# Mutating a minibinder against phosphoglycerate mutase

The target is phosphoglycerate mutase from *Rhodococcus trifolii*.

Target sequence: MRAFRRFPTRFRKLHRVTVKLALVSHAATEATRSVRFPADEPLNVTGLRDVEKVDGRALVRGGAVLSAPERRTTETAQRLQLSDVQVEDAVRDVNYGRWTGKAMTDLGDDELHAWLTDPRASPHGGESVSDVVTRVAGWLRTLDEGSRTLTVTHPAVVRAAVVVALGAPLQAFWRIDVVPLSLTSMHRRGNHWTLRCASSRL

Starting binder: DLEDIAGIDINVDDPDHPQEQFLELLDIKMKLKKIIKEAKEELKEGADDPEETKEELKEAKELLKEAQRKMEILMKRMLQ

Predicted starting complex, target first:
Amino acid sequence: MRAFRRFPTRFRKLHRVTVKLALVSHAATEATRSVRFPADEPLNVTGLRDVEKVDGRALVRGGAVLSAPERRTTETAQRLQLSDVQVEDAVRDVNYGRWTGKAMTDLGDDELHAWLTDPRASPHGGESVSDVVTRVAGWLRTLDEGSRTLTVTHPAVVRAAVVVALGAPLQAFWRIDVVPLSLTSMHRRGNHWTLRCASSRL
Amino acid sequence: DLEDIAGIDINVDDPDHPQEQFLELLDIKMKLKKIIKEAKEELKEGADDPEETKEELKEAKELLKEAQRKMEILMKRMLQ
């Protein structure tokens, strides 16, 4: 017998209050294949083939289901057979500004360098890495105690969520590898997140 | 130096650190662009050894194409 059994109701309530978050990256698009900054492309043939192999309903486990607003994420959620999907704007992709739809080869070398070395840079005129991390941190704080949520979103949002969860410096953003149609699981108790798994292929 | 650049082998098939490897290739690309520009100016102004300069220009252009190809592979990994 443990000493904490003399206050079982209070301890049981505290131990059961967690936030459980599952993040799913969208399936492949033609922008993914052709190395372009996304401009709201649908899933491509590869993405559709991959998502058809997955029954996403098993991932929900009685929780809420969110999707980013972009076509690639809402289509992924639909093809995973998820029901009652609510659009959550806070988990939208990076605003790439002037880079939207462009191939990497169309961009300047010093802009690419700034983007990858300075997490506060916005060479495209859109959102910096810092801006995305701030936005995702704000969203994570809105998740209610005891909630369970499955969110279909983008690699950049998954990276940002992991940076926030680990209290990592912004430079860690690029050190988090996210593949298409992968699962990242994070749990929060009190003010601390635990990364349970990262970028597990579905 | 072109010989130093030609000796650099960055494996992009299973990259250990896509962002750092991309930045290395970007630095190589910028150096190759400078070499190409200088070789072209040398040929235009009457190079001391035009055949050597043409050979250097050809090699630099081939290395630039390879660097660009590898950068695209790493960028795909980072954006996917």

All structures and binding effects here are computed, and however reasonable they look, none has been measured.

## Lys29 to Arg, Arg77 to Gly, Gln80 to Leu

The binder's Lys29 (helix 2) and Arg77 (helix 3) form salt bridges with the target's Asp109 and Asp177, while its terminal Gln80 rests on the target's Val179 and Pro180. What do these mutations do?

The step is predicted to be severely damaging. Arg29 keeps its bridge, but Gly77 has no lasting contact and Leu80 only grazes the target's Pro155. Lost contacts near the binder's end may be responsible.

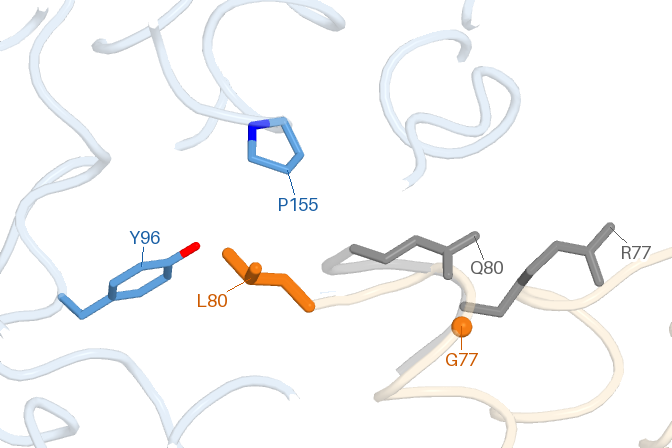
Gln80 to Leu and Arg77 to Gly near target Tyr96 and Pro155, with old side chains gray, new ones orange and target residues blue. The close-ups each come from a single predicted structure, whose polar contacts are dashed; the text follows the consensus of the predictions, so the two can differ.

## Phe22 to Leu, Lys29 to Pro, Arg77 to Ile

In helix 2, the binder's Phe22 lies against the target's Met104, Leu112 and Leu116. What if it shrinks while salt-bridging Lys29 and Arg77 lose their charges?

The combination is predicted to be very damaging. Leu22 reaches only the target's Leu116, Pro29 disengages, and Ile77 makes a backbone hydrogen bond with the target's Arg159. Thinner packing and a proline-strained helix are both plausible causes.

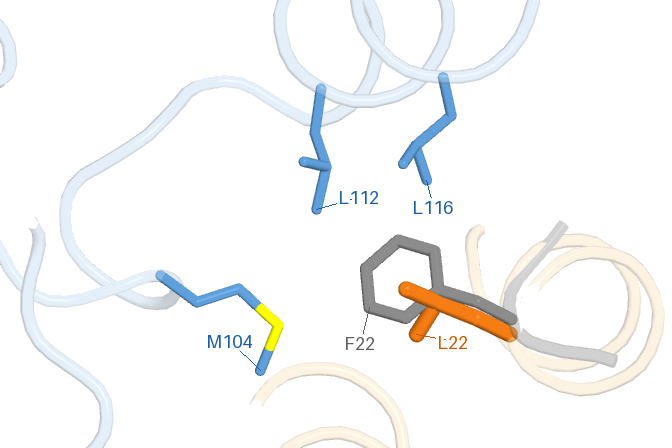
Phe22 to Leu beside target Met104, Leu112 and Leu116.

## Gln19 to Gly

The binder's Gln19, in helix 2, hydrogen-bonds to the backbone of the target's Leu116 and touches that residue and Trp174. Does its side chain matter?

Removing it is predicted to be damaging. Gly19 merely brushes the target's Trp174, and nearby packing thins. Glutamine probably anchors this end of the helix.

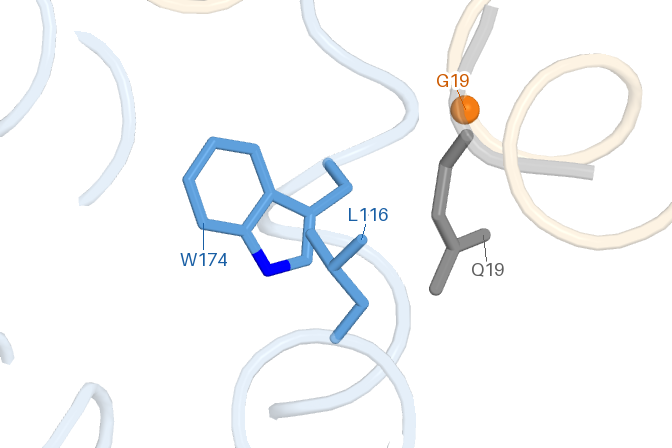
Gln19 to Gly beside target Leu116 and Trp174.

## Leu26 to Val, Gln68 to Glu, Leu79 to Pro

The binder's Leu26 (helix 2) meets the target's Asp109 and His113. In helix 3, Gln68 touches the target's Thr105, and Leu79 its Phe37 and Trp115. How does replacing all three turn out?

It is predicted to be severely damaging, and the binder cannot be placed reliably. Proline may distort the end of helix 3, though the other mutations could contribute.

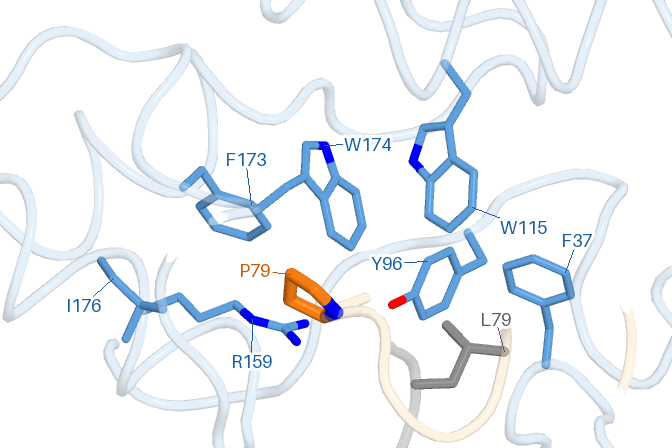
Leu79 to Pro, overlaid on the earlier pose, near target Phe37, Trp115 and Trp174.

## Gln19 to Leu, Gln68 to Met, Arg77 to Lys

These binder residues engage the target's Leu116 and Trp174, its Thr105, and its Asp177, respectively. Can side chains of similar size stand in?

The substitutes are predicted to be damaging. Leu19 still packs but cannot hydrogen-bond, Met68 skims the target's Met104 and Thr105, and Lys77 finds no steady partner. The missing polar interactions may explain the decline.

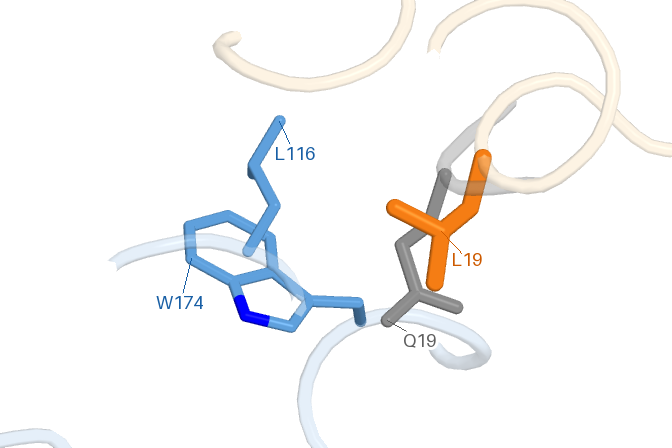
Gln19 to Leu beside target Leu116 and Trp174.

## Phe22 to Lys

What happens when lysine replaces the binder ring that covers the target's Met104, Leu112 and Leu116?

This mutation alone is predicted to be highly damaging. Lys22 makes no stable contact, presumably because a charged, flexible chain is a poor cover for a hydrophobic patch.

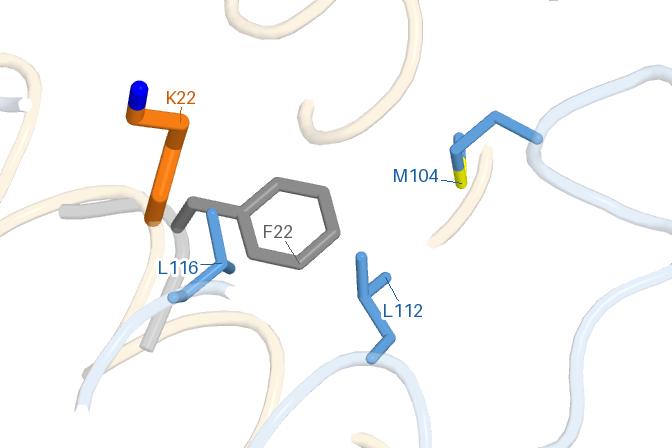
Phe22 to Lys beside target Met104, Leu112 and Leu116.

## Phe22 to Val, Gln68 to His, Met78 to Trp

The binder's Phe22 covers that patch and Gln68 touches the target's Thr105. Met78, in helix 3, contacts the target's Leu116 and Trp174, and its backbone hydrogen-bonds to the target's Arg159. Can bulk move from position 22 to 78?

The exchange is predicted to be very damaging. Val22 retains only the target's Leu116, Trp78 only its Trp174, and His68 nothing. Tryptophan apparently fails to compensate for the lost ring.

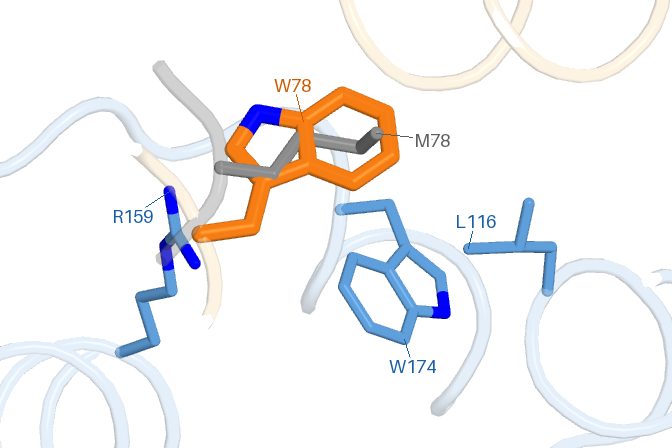
Met78 to Trp beside target Leu116, Arg159 and Trp174.

## Leu23 to Asn, Lys76 to Arg, Gln80 to Leu

The binder's Leu23 (helix 2) spans the target's His113, Leu116 and Thr117, Lys76 (helix 3) touches its Val35, and Gln80 its Val179 and Pro180. How does this trio fare?

Its effect is predicted to be strongly damaging, and the binder shifts. Asn23 keeps only the target's Leu116, Arg76 lets go, and Leu80 moves to the target's Val35, Arg36, Phe37 and Met104. The shift may cost more than it gains, since the binder's Gln19 loses its original hydrogen bond.

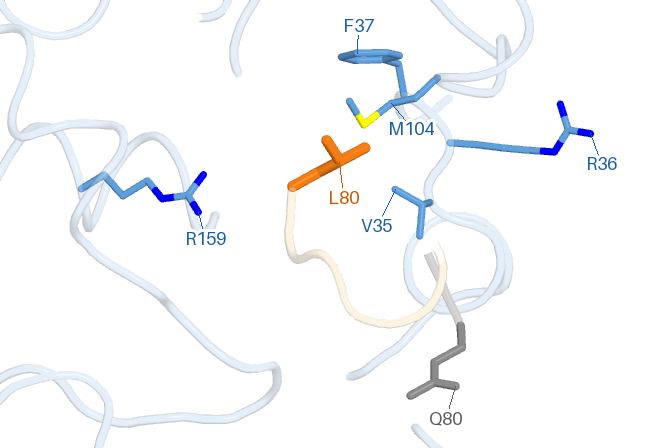
Gln80 to Leu near target Val35, Arg36, Phe37 and Met104.

## Glu20 to Ile, Glu72 to Ala, Met75 to Asp

The binder's Glu20 (helix 2) pairs with the target's Arg175. In helix 3, Glu72 touches the target's Met104 and Thr105, and Met75 its Val35, Met104 and Trp115. What follows from rearranging these charges?

The result is predicted to be severely damaging, with no dependable binding pose. Burying Asp75 among hydrophobic residues is a likely culprit, but it is not tested alone.

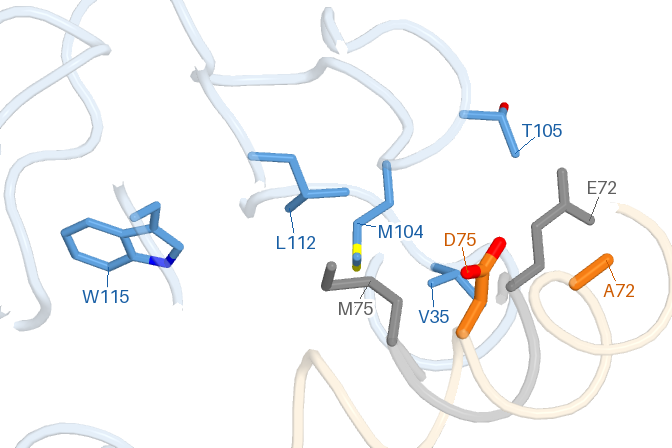
Met75 to Asp and Glu72 to Ala near target Val35, Met104, Thr105 and Trp115.

## Gln68 to Leu

The binder's Gln68 touches only the target's Thr105. What does a nonpolar replacement do?

It is predicted to be advantageous and is carried forward in the best design so far. Leu68 hardly reaches the target's Met104, but the binder's Met71 now packs there, its Glu72 moves to the target's Val35, and its Arg77 gains a backbone hydrogen bond with the target's Arg159. The benefit may come indirectly, from helix 3 settling differently.

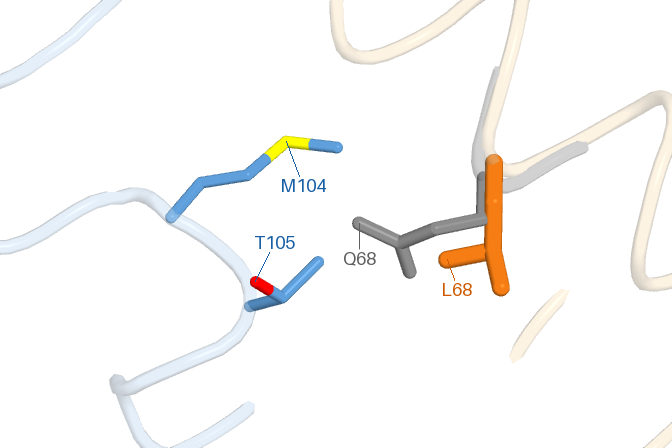
Gln68 to Leu near target Met104 and Thr105.

## Leu26 to Val, Glu59 to Leu, Leu79 to Phe

The binder's Leu26 now meets the target's Asp109, Leu112 and His113, and Leu79 its Phe37 and Trp115. Glu59, in helix 3, has no steady target partner. What comes of changing them together?

Against the best design so far, this is predicted to be very damaging. Phe79 adds the target's Met104, Leu116 and Trp174, but Val26 keeps only its Asp109, and Leu59 stays unengaged. Weakened packing along helix 2 may outweigh the additions.

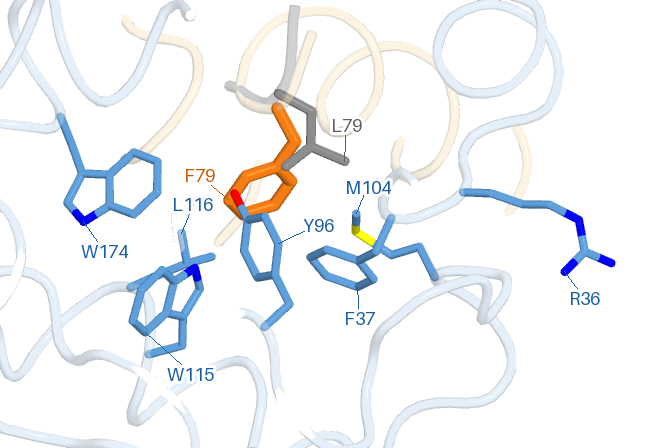
Leu79 to Phe among target Phe37, Met104, Trp115, Leu116 and Trp174.

## Leu68 to Ala

The binder's Leu68 only brushes the target's Met104. Will alanine serve?

Trimming it is predicted to be damaging. Ala68 brushes the same residue, so direct contacts do not explain the difference, although the binder's Arg77 loses its backbone hydrogen bond.

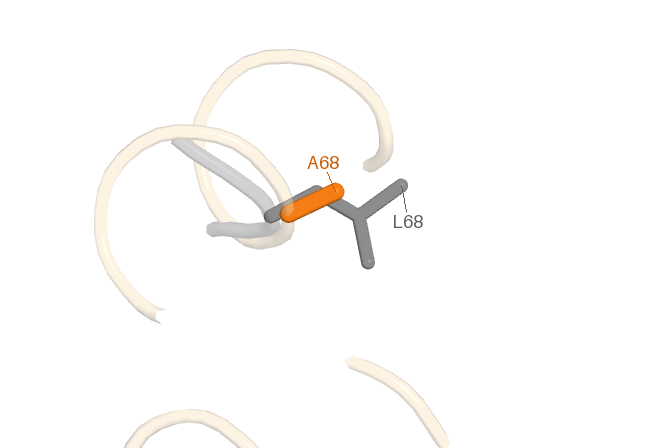
Leu68 to Ala, with no target residue near enough to draw.

## Gln19 to Leu, Leu23 to Tyr, Gln80 to Phe

The binder's Gln19 holds the target's Leu116 and Trp174, Leu23 its His113, Leu116 and Thr117, and Gln80 its Pro180. How do leucine and two rings compare?

They are predicted to be highly damaging. Leu19 keeps only the target's Trp174 and Tyr23 only its Thr117, while Phe80 relocates to the target loop from Val35 to Pro38. Loosening the hold on the target's Leu116 is probably costly.

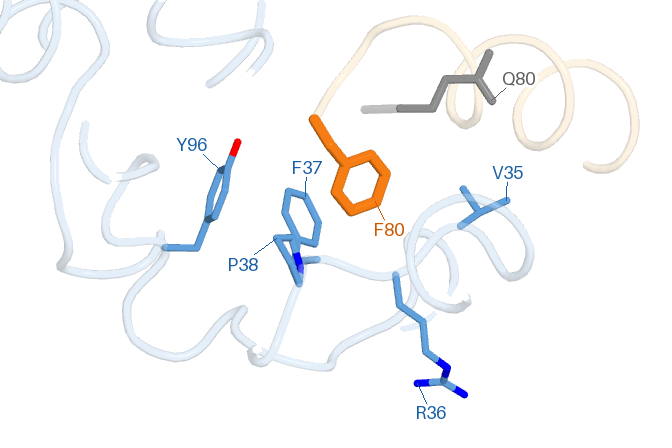
Gln80 to Phe beside target Val35, Arg36, Phe37 and Pro38.

## Met75 to Leu, Arg77 to Val, Met78 to Leu

The binder's Met75 contacts the target's Val35, Met104 and Trp115, and Met78 its Leu116 and Trp174. Arg77 bridges to the target's Asp177, and the backbones of 77 and 78 hydrogen-bond to the target's Arg159. What do branched hydrophobic residues do here?

Together they are predicted to be advantageous, and all three join the best design so far. Both leucines preserve the packing, Val77 keeps its backbone bond, and the binder's Phe22 regains the target's Leu112. The salt bridge and position 78's hydrogen bond disappear. Less flexible side chains may fill the same space at lower entropic cost, but no single mutation can be credited.

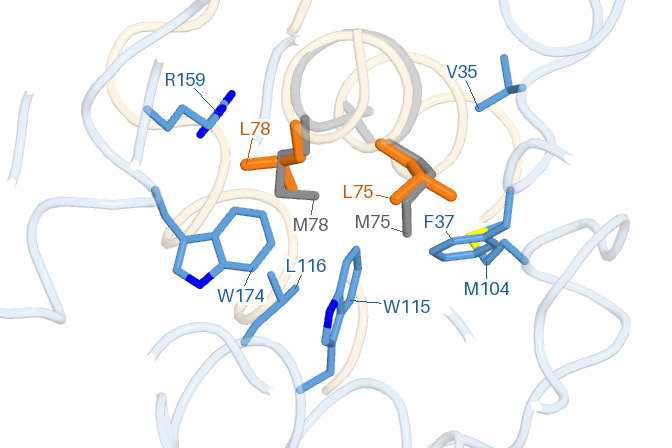
Met75 to Leu and Met78 to Leu among target Val35, Met104, Trp115, Leu116 and Trp174.

## Leu26 to Phe, Lys29 to Leu, Lys76 to Ile

The binder's Leu26 touches the target's Asp109, Leu112 and His113, Lys29 pairs with that aspartate, and Lys76 rests on the target's Val35. What does more hydrophobic surface bring?

Here it is predicted to be strongly damaging. Ile76 keeps its contact, but Phe26 misses the target's Leu112 and Leu29 disengages. The lost salt bridge and an ill-fitting ring could both matter.

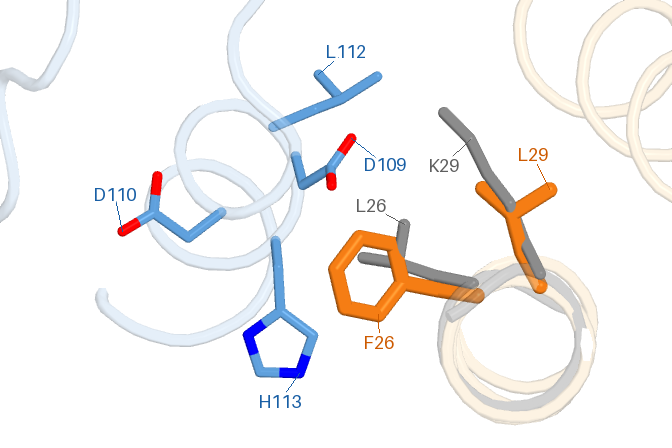
Leu26 to Phe and Lys29 to Leu near target Asp109, Leu112 and His113.

## Lys33 to Glu, Lys76 to Arg, Leu78 to Asp

The binder's Lys33 (helix 2) pairs with the target's Asp109, Lys76 touches its Val35, and Leu78 its Leu116 and Trp174. How are these new side chains received?

The set is predicted to be severely damaging, and the binder moves. Arg76 hydrogen-bonds to the target's backbone at Ser34 and Arg36, but Glu33 approaches the target's Asp109 and Asp78 its Asp177. Repulsion and lost hydrophobic packing probably dominate.

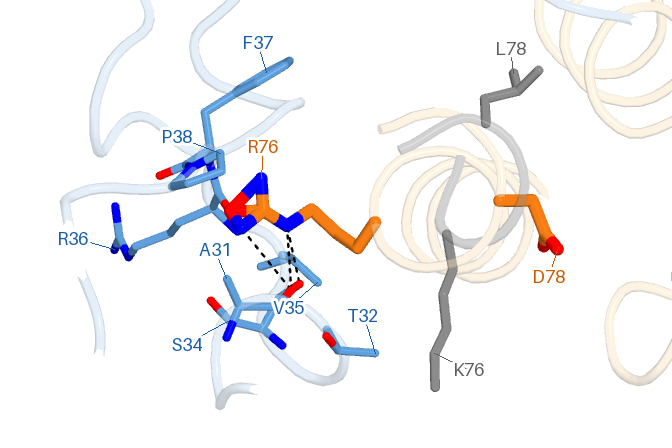
Lys76 to Arg and Leu78 to Asp, with target Ser34, Val35, Arg36 and Phe37.

## Gln19 to Asn, Leu26 to Phe, Lys76 to Gly

The binder's Gln19 bonds to the target's Leu116 backbone and touches its Trp174, Leu26 meets its Asp109, Leu112 and His113, and Lys76 its Val35. What does resizing them do?

It is predicted to be very damaging. Asn19, perhaps too short, loses the hydrogen bond, Phe26 again misses the target's Leu112, and Gly76 scarcely reaches its Val35. Each loss may contribute.

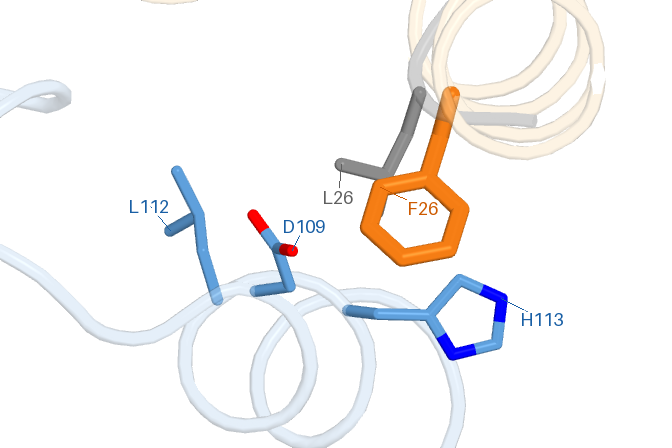
Leu26 to Phe beside target Asp109, Leu112 and His113.

## What this target favors

The best design overall carries Gln68 to Leu, Met75 to Leu, Arg77 to Val and Met78 to Leu. It is predicted to improve on the start, with a confidently modelled interface.

Final binder: DLEDIAGIDINVDDPDHPQEQFLELLDIKMKLKKIIKEAKEELKEGADDPEETKEELKEAKELLKEALRKMEILLKVLLQ

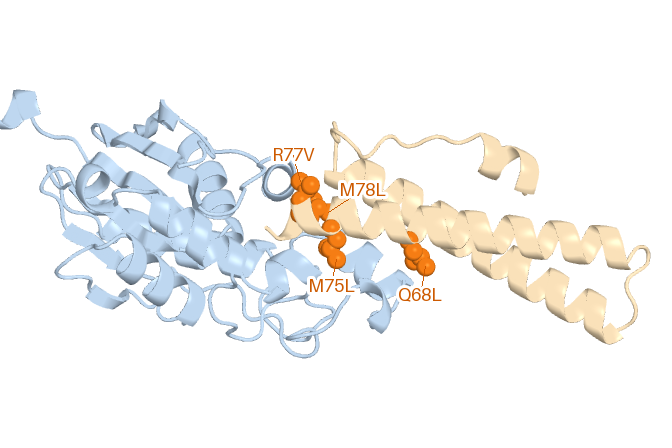
The final complex, with the target pale blue, the binder pale orange and the changed side chains as orange spheres.

On binder helix 2, the predictions favor glutamine at 19 to reach the target's Leu116 backbone, and phenylalanine at 22 over its Met104, Leu112 and Leu116. They also favor leucines at 23 and 26 against the target's His113 and its neighbours, and positive side chains at 29 and 33 facing its Asp109.

On helix 3, they favor leucines at 75, 78 and 79 against the target's Val35, Phe37, Met104, Trp115, Leu116 and Trp174. Leucine at 68 helps despite little direct contact, and position 77 can do without its salt bridge.

The predictions argue against charges on the hydrophobic patches, acids near the target's aspartates, helical prolines, and larger rings in place of well-fitting leucines. Most of these warnings rest on combined mutations, so the evidence is clearest for binder positions 19, 22 and 68, each changed alone.